# Interface edits in a minibinder against the methyltransferase UbiE

The target is UbiE from Acidithiobacillaceae, a C-methyltransferase of ubiquinone and menaquinone biosynthesis, possibly represented here by a single domain.

Target sequence: MPGRGRLSRPQEQRAAVWWDSGAGRLLLDRARDILPRWIERLQPETVLQLGQPLFWGMPPGTERTWVLLNDGAALPPEAYLQVCGACPDMPFAPMRFDLVIVPFCLSRMGDPEAVLDECWRVLRPEGHVLIMDFNPGGSLSFMRRWRLWRRDRAWPWRRPFLPLGKLRTLLENQDFILKEGRYFQYTLPGLEKNAQWMELVGDRWWPAGANAYLLLAQRRDPERPLVGLATPVKMRRERRKVSSEAPAAYDHSELG

Starting 64-residue minibinder: MVRIVVEFGNYKLVAPLRLNGRQYRELRLIIADFIDFAERKDKDVEIEIIDEDGVILRIREEKR

The two are predicted to dock like this:
């Protein structure tokens, strides 16, 4: 039976292989430089990460519960609490996590709406989703797409990218409140010695030319009346966003 | 080193057994979620306790 020539299925660059490339490592290193600041700012106790098992090697912070949900890929080292399963059908109860991180995987999923719907379901009230993904307007994606189109079976280029504008619309339609966005990573392979100044210049003068973006959004709960005497019986029609004021995630009256 | 493995179908959960008290509470909830999900899918769950040397204990629900 040996030598059938079909034992190893030919693969376009698997995600893990691409992350180890020159372009992939630059992007991964920059993301690792940025993300801890967001984690410390949000102070989540329970974190769900969707895919990208090679992204960290070790989850940040030993006092947090950090769950990795890996969608059909090989499981990573034993440092994580790990779940192998489908992102559009997550094996978690509602309201389990403070933060869901979606690093460079939403754009490769066939149904990003279903994944975001599950992110909303598993997030606690006022919990956050943090999405990082490829920017289709970036120089890296332009140069690689043009150069590799004849034989482009590399993992990141086989699927349409998720334009930031479409992602914002998807999030708003899935009852998320957009909080903050950031473009990052401008350095090209072969220019590593210029990396710091390229990141500074790009971020200041041409942020939309970045190779990646990050978007932070917060789960918005359905409105619930705080007047405990009577349940609002007439609210069955008013589902549209009445956002002339902020949705009032500010709850001073609850704290006293 | 010692981990619990819970699996059914294409789903698999792997978690360390030595956790502080807060992580232990969250782990229990996540495992319960996973088992409840398997029940909603009408699937039997296989549970293993393993270490770096292999399987220490295996619990399997049979389809019979």
């Amino acid at each position: 039976m040996p030598g059938r020539g079909r034992l190893s299925r030919p693969q376009e660059q698997r995600a893990a292989v691409w992350w180890d490339s020159g372009a992939g490592r630059l992007l991964l290193d920059r993301a690792r430089d940025i993300l801890p600041r967001w984690i410390e700012r949000l102070q989540p106790e329970t974190v769900l990460q969707l895919g990208q098992p090679l992204f960290w090697g070790m989850p940040p912070g030993t006092e947090r519960t950090w769950v990795l949900l890996n969608d059909g890929a090989a499981l990573p080292p034993e440092a994580y609490l790990q779940v192998c399963g489908a992102c559009p059908d997550m094996p978690f109860a509602p309201m389990r996590f403070d933060l869901v991180i979606v690093p460079f995987c939403l754009s490769r999923m066939g149904d990003p709406e279903a994944v975001l719907d599950e992110c909303w379901r598993v997030l606690r009230p006022e919990g956050h989703v943090l999405i990082m993904d490829f920017n289709p307007g970036g120089s890296l994606s332009f140069m690689r797409r043009w150069r590799l189109w004849r034989r482009d079976r590399a993992w990141p280029w086989r699927r349409p990218f998720l334009p930031l504008g479409k992602l914002r619309t998807l999030l708003e339609n899935q009852d998320f409140i957009l909080k903050e966005g950031r473009y990052f990573q401008y350095t090209l392979p072969g220019l590593e010695k210029n990396a710091q100044w390229m990141e500074l210049v790009g971020d200041r003068w041409w942020p939309a030319g970045a190779n990646a973006y990050l978007l932070l959004a917060q789960r918005r709960d359905p409105e619930r009346p705080l007047v405990g005497l009577a349940t609002p019986v007439k609210m069955r029609r008013e589902r549209r966003k009445v956002s002339s004021e902020a949705p009032a995630a500010y709850d001073h009256s609850e704290l006293g | 080193m010692v981990r619990i493995v819970v699996e059914f179908g294409n789903y698999k959960l792997v978690a360390p057994l030595r956790l502080n008290g807060r992580q232990y509470r969250e782990l229990r909830l996540i495992i319960a979620d996973f088992i409840d999900f398997a029940e909603r899918k009408d699937k039997d769950v296989e549970i293993e306790i393993i270490d770096e040397d292999g399987v220490i204990l295996r619990i399997r629900e049979e389809k019979r």

The site comprises an exposed target strand, Q82 to C84, the adjacent L81, a loop from D89 to R96, and two strand threonines, T46 and T65. Binder strand 2 pairs with the exposed strand, while helix 1 lies across the loop and threonines. All structures and binding changes come from computational prediction, not laboratory measurement. Each mutant is built on the running best and compared with it.

## R3E+L13E+E26N+L29F

R3E+L13E+E26N+L29F ranks far worse than the starting design. No reliable binding mode emerges, so new contacts cannot be assigned. Binder L13 originally rests against target L81 and V83, a hydrophobic surface that probably disfavors glutamate.

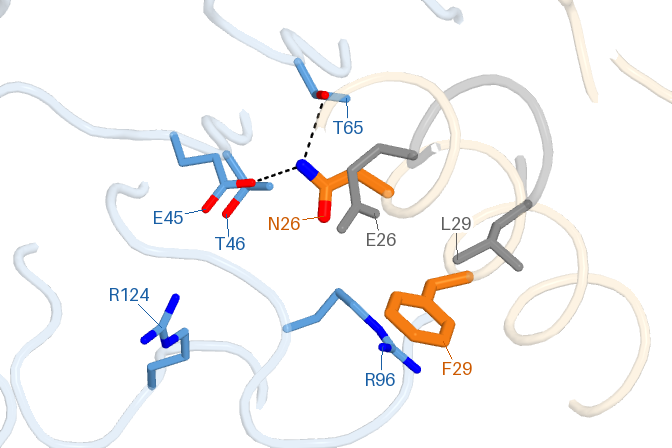
E26N and L29F near target T46, T65 and R96, with old side chains gray, new ones orange and target residues blue. Each close-up shows one of several predicted models, with close polar atoms joined by dashes; the discussion ignores those that don't recur across predictions.

## Y11G+I30M+F34L+F37W

Y11G+I30M+F34L+F37W is expected to reduce affinity sharply. The model cannot place this mutant with confidence. Binder Y11, F34 and F37 all originally contact target P91, and I30 meets F92, so the edits plausibly disrupt one shared hydrophobic cluster.

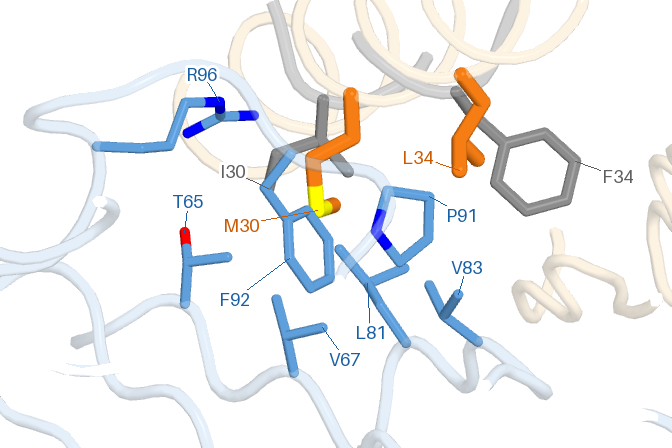
I30M and F34L near target L81, V83, P91 and F92.

## E26F+A32R+I59R

E26F+A32R+I59R outperforms the starting design in silico and becomes the running best. On helix 1, F26 keeps the glutamate's contacts with target T46 and T65 and adds R96 and F97. An aromatic ring suits threonine methyl groups and a neighboring phenylalanine, making it the likeliest contributor, though it is not isolated. Binder R32 sits near the similarly charged target R96, and R59 makes no lasting contact.

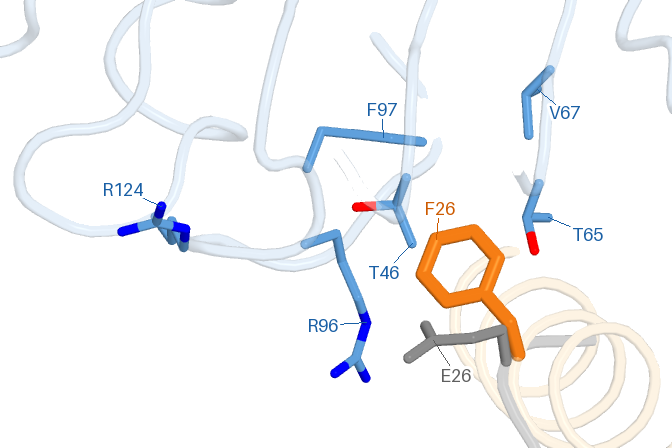
E26F with target T46, T65, R96 and F97.

## E7I+L13E+F34V

E7I+L13E+F34V is predicted to be damaging. Binder E13 gives up target L81 and V83, although V34 touches V83 and P91. The binder repositions, with strand 1 pairing along target Y80 to C84 and Y11 losing its contacts. Charge at position 13 may destabilize the original arrangement.

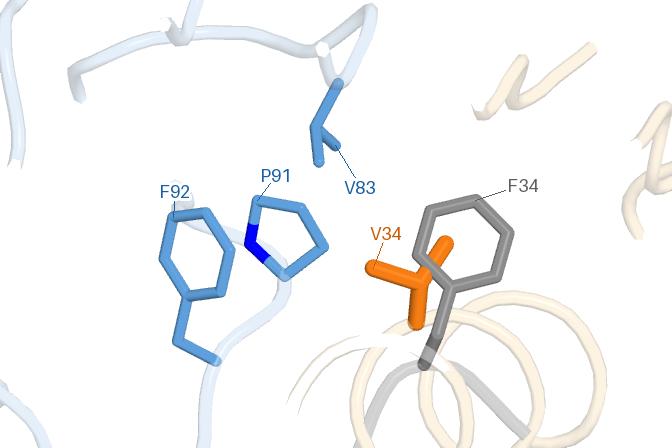
F34V with target V83, P91 and F92.

## E7D+K12E+F37I

The E7D+K12E+F37I mutant is expected to be a weaker binder. Binder E12 retains the backbone bond to target C84, and position 7 stays out of contact. I37 touches target P91 and F92 but loses D89 and M90, suggesting that a branched side chain covers this loop less well than a ring.

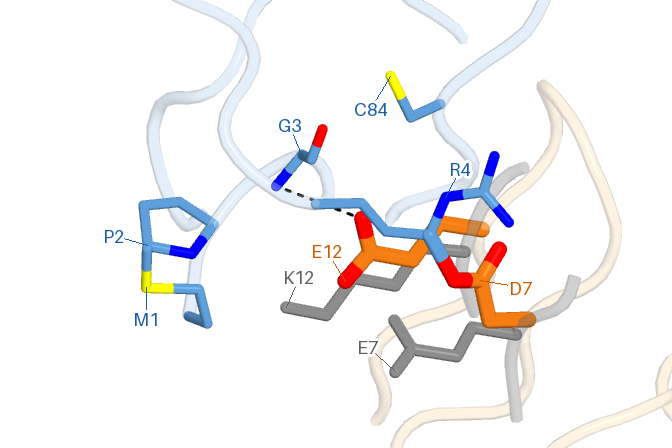
K12E and E7D near target R4 and C84.

## Y11E+L13I+F37Y

Y11E+L13I+F37Y ranks worse than the running best. Binder E11 keeps target G85 but loses P91 and the hydrogen bond to the D89 backbone, while I13 holds V83 without L81. Y37 forms new hydrogen bonds to target D89, which apparently do not compensate.

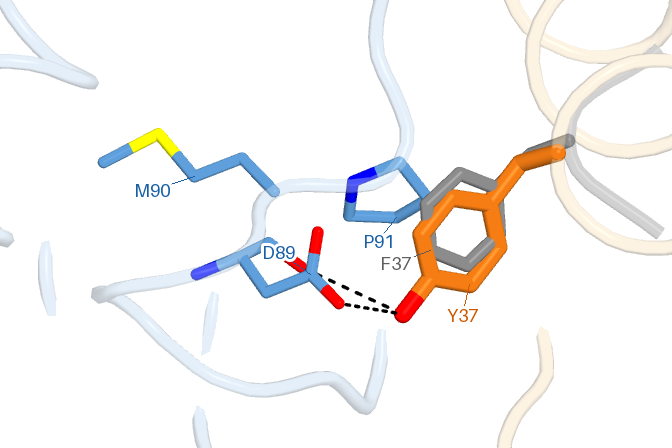
F37Y with target D89, M90 and P91.

## Y11L+L13R+L29M

Y11L+L13R+L29M underperforms severely in silico. Neither new strand 2 residue engages the target, and that strand's backbone bonds to target Q82 and C84 disappear as strand 1 moves in. Binder M29 preserves contact with target R96, so the strand edits are the likelier cause.

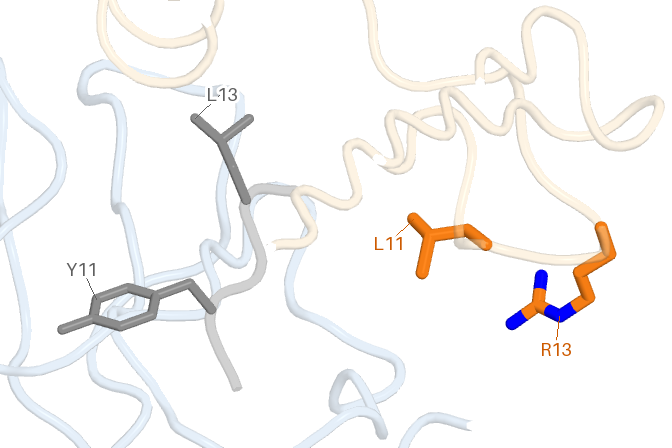
Y11L and L13R, with the old binder overlaid on the new pose and no target residue near enough to draw.

## E7Q+I30D+D33T

E7Q+I30D+D33T is expected to reduce affinity. On helix 1, T33 loses the salt bridge to target R96 and the hydrogen bond to the A93 backbone. Binder D30 takes over the bridge but abandons target F92, and the binder shifts. An acid seems better placed at 33 than at the more hydrophobic position 30.

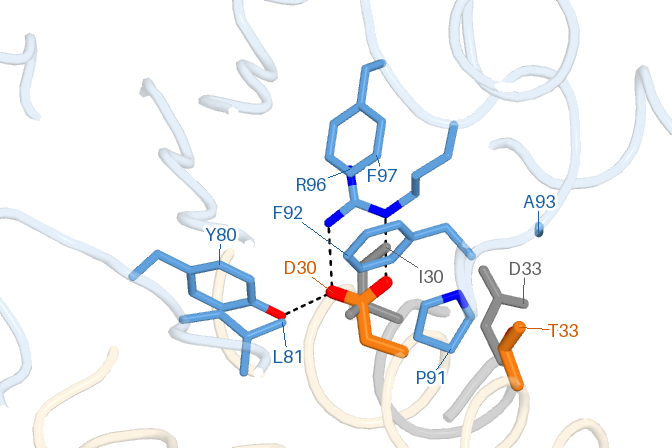
D33T and I30D near target L81, F92, A93 and R96.

## Y11M+L13I+F34Q

Y11M+L13I+F34Q is predicted to be highly damaging. In an altered orientation, binder M11 only grazes target C84 and P91, and I13 retains just V83. Q34 gains a hydrogen bond to the target P91 backbone, but this probably cannot replace the aromatic packing at 11 and 34.

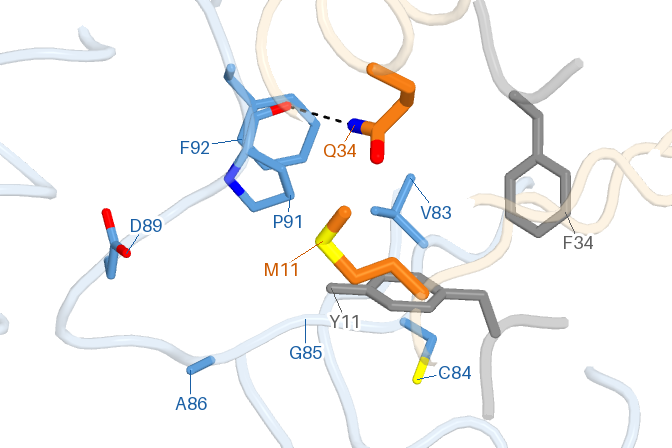
Y11M and F34Q near target V83, G85, D89 and P91.

## K12M+V14I+Q23D+Y24F

K12M+V14I+Q23D+Y24F is expected to enhance affinity and becomes the running best. Strand pairing persists, and binder M12 now lies against target R4, where lysine could be repelled. D23 trades a bond to the target R64 backbone for hydrogen bonding and packing with T65, while F24 makes no contact. The binder resettles, bringing F26 to target V67 and taking L13 off L81. No single edit can be credited.

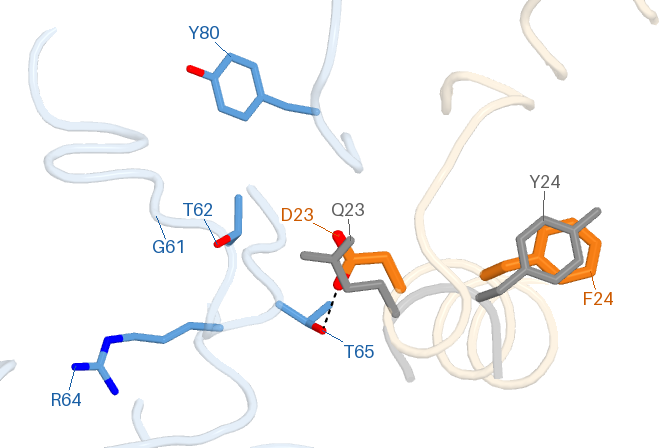
Q23D and Y24F near target T62, R64 and T65.

## M1L+F26Y+L29K

M1L+F26Y+L29K ranks below the new running best. Binder Y26 bonds to the target R96 backbone but loses V67, perhaps because its hydroxyl restricts how the ring sits. K29 keeps contact with target R96 while bringing a second positive charge beside it. Position 1 remains outside the interface.

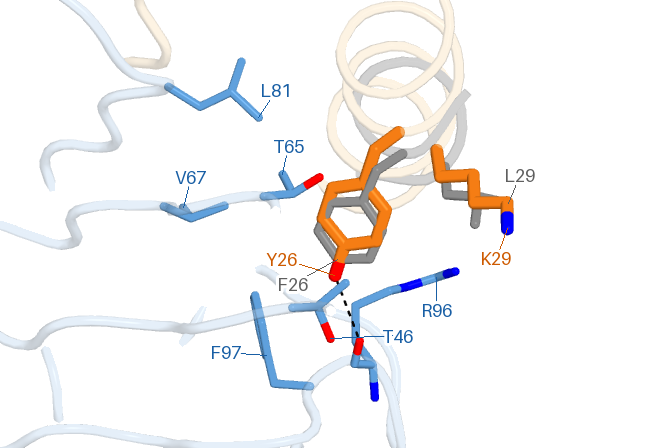
F26Y and L29K with target V67, R96 and F97.

## E7L+M12Q+L19I

E7L+M12Q+L19I underperforms in silico. Binder L7 cannot keep the salt bridge that E7 now makes with target R4, and Q12 no longer lies against that arginine. I19, in a binder loop, moves from target L81 to Y80. Releasing R4 is a plausible cost.

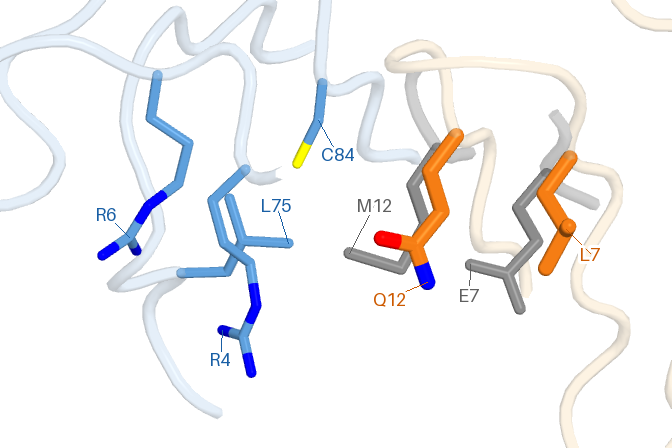
M12Q and E7L near target R4, R6 and C84.

## R3Y+R28M+I35L

R3Y+R28M+I35L is predicted to be tolerated, ranking about level, and is not carried forward. Binder Y3 replaces a hydrogen bond to the target P77 backbone with packing against that proline. Helix positions 28 and 35 make no persistent target contact before or after, consistent with the neutral result.

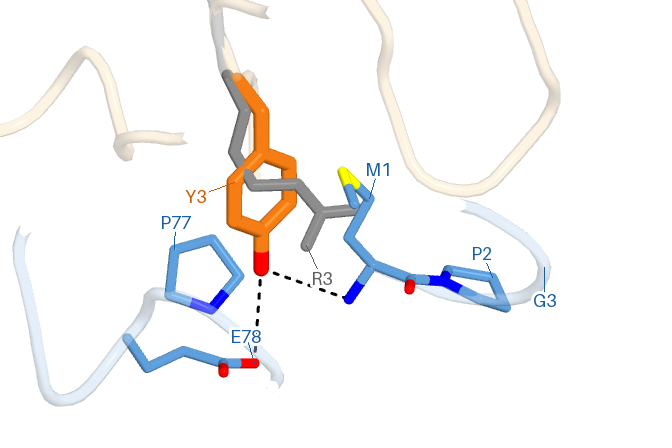
R3Y near target P77 and E78.

## I14K+F26L+L29Q+K41R

I14K+F26L+L29Q+K41R is expected to weaken binding. Binder L26 gains target L81 but loses V67 and F97, and K14 brings positive charge near target R4. Either could outweigh the new hydrogen bond from binder Q29 to target R96. R41 preserves the salt bridge with target D89.

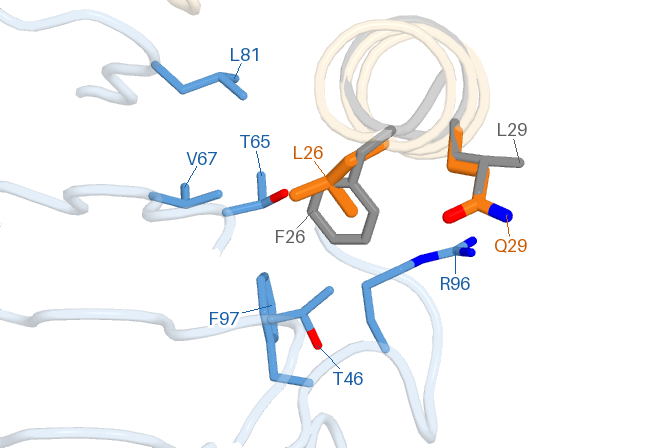
F26L and L29Q with target L81, R96 and F97.

## F26L+F37Y+K41Y

F26L+F37Y+K41Y ranks far worse. Binder L26 reaches only target T46 and T65. Y37 hydrogen-bonds to target D89, but uncharged Y41 forfeits the salt bridge to it. Losses at both ends of helix 1 may explain the size of the drop.

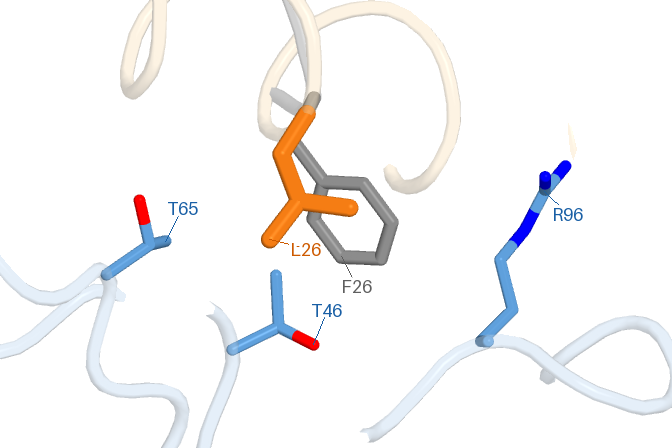
F26L near target T46, T65 and R96, with the old binder overlaid on the new pose.

## M12L+R22Y+L29W+I30W

M12L+R22Y+L29W+I30W is expected to be a much weaker binder. W30 extends beyond target F92 to T65, V67, L81, R96 and F97, but the binder is displaced, possibly by this bulk. Binder Y22 loses the arginine's hydrogen bonds to target T62 and T65, and D23 also lets go of T65. W29 only brushes target R96, and L12 leaves R4.

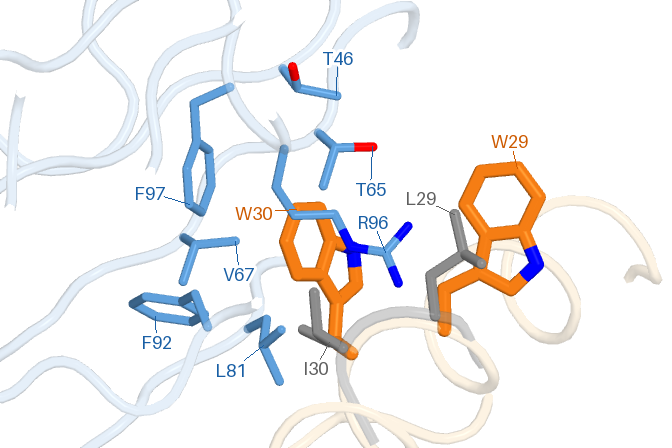
I30W and L29W near target V67, L81, F92, R96 and F97.

## E7P+F26L+E48D

E7P+F26L+E48D is predicted to reduce affinity. Binder L26 again misses target V67 and F97. Both salt bridges to target R4 vanish, as P7 is uncharged and D48, on strand 3, is presumably too short.

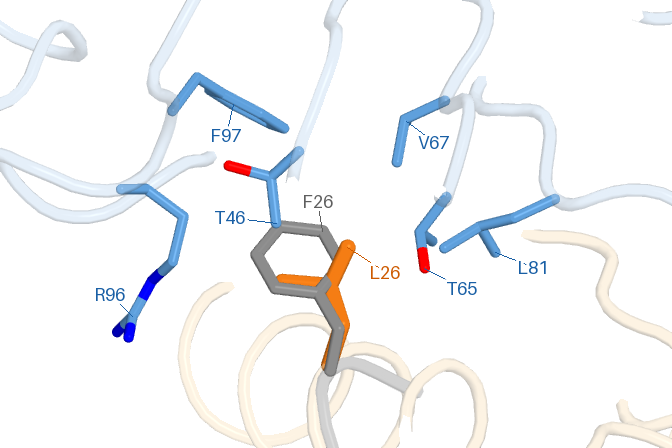
F26L with target T46, T65, V67, R96 and F97.

## Y11F+L13M+K41R

Y11F+L13M+K41R underperforms by a wide margin in silico, despite its conservative chemistry. Binder M13 keeps target V83, and R41 still pairs with target D89. F11, however, loses both the hydrogen bond to the target D89 backbone and contact with P91. The tyrosine hydroxyl may hold the ring in place, although this edit is not isolated.

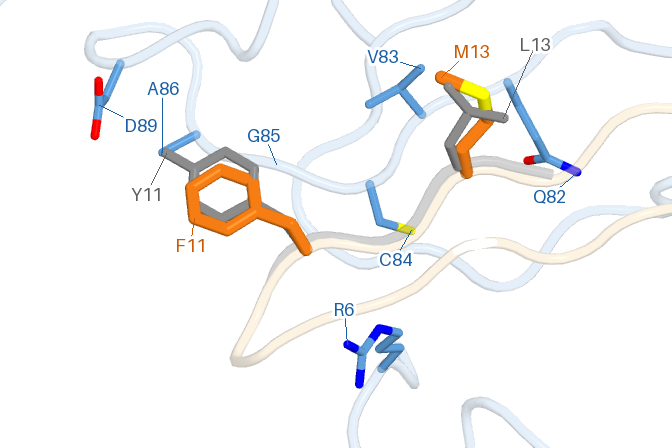
Y11F and L13M with target V83, G85 and D89.

## The best design and what the target favors

The best design combines E26F+A32R+I59R with K12M+V14I+Q23D+Y24F. It ranks far better than the start and has a confidently predicted interface.

Final sequence: MVRIVVEFGNYMLIAPLRLNGRDFRFLRLIIRDFIDFAERKDKDVEIEIIDEDGVILRRREEKR

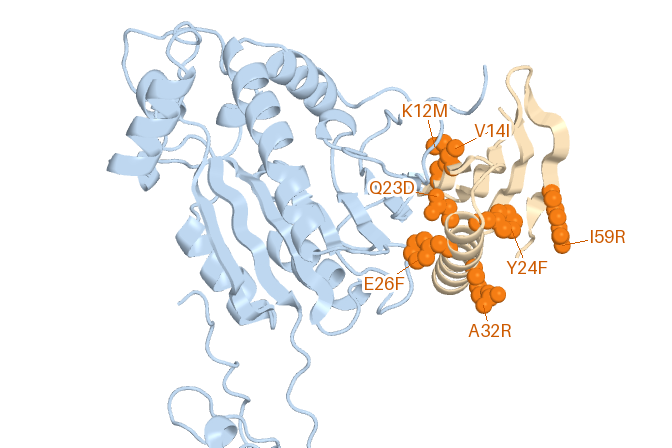
The final complex, with the target pale blue, the binder pale orange and side chains that differ from the start as orange spheres.

Because edits come in groups, preferences at single positions are inferences. The predictions favor a binder strand paired with target Q82 and C84 through the backbones of residues 14 and 12. Alongside it, they favor tyrosine at 11, bonded to the target D89 backbone, and leucine at 13, against target V83. Every mutant altering 11 or 13 ranks worse.

On helix 1, the predictions favor phenylalanine at 26, spanning target T46, T65, V67, R96 and F97. They also favor isoleucine at 30 against target F92, and phenylalanines at 34 and 37 against target P91. Polar binder residues border this core: R22 and D23 bond to target T65, D33 pairs with target R96, and K41 with target D89. Target R4 appears best served by binder glutamates at 7 and 48 and methionine at 12.

The predictions argue against charge at 13 or 30, tryptophan at 30, leucine or tyrosine at 26, and exchanging established packing for an extra hydrogen bond. Binder positions 3, 28 and 35 appear more permissive.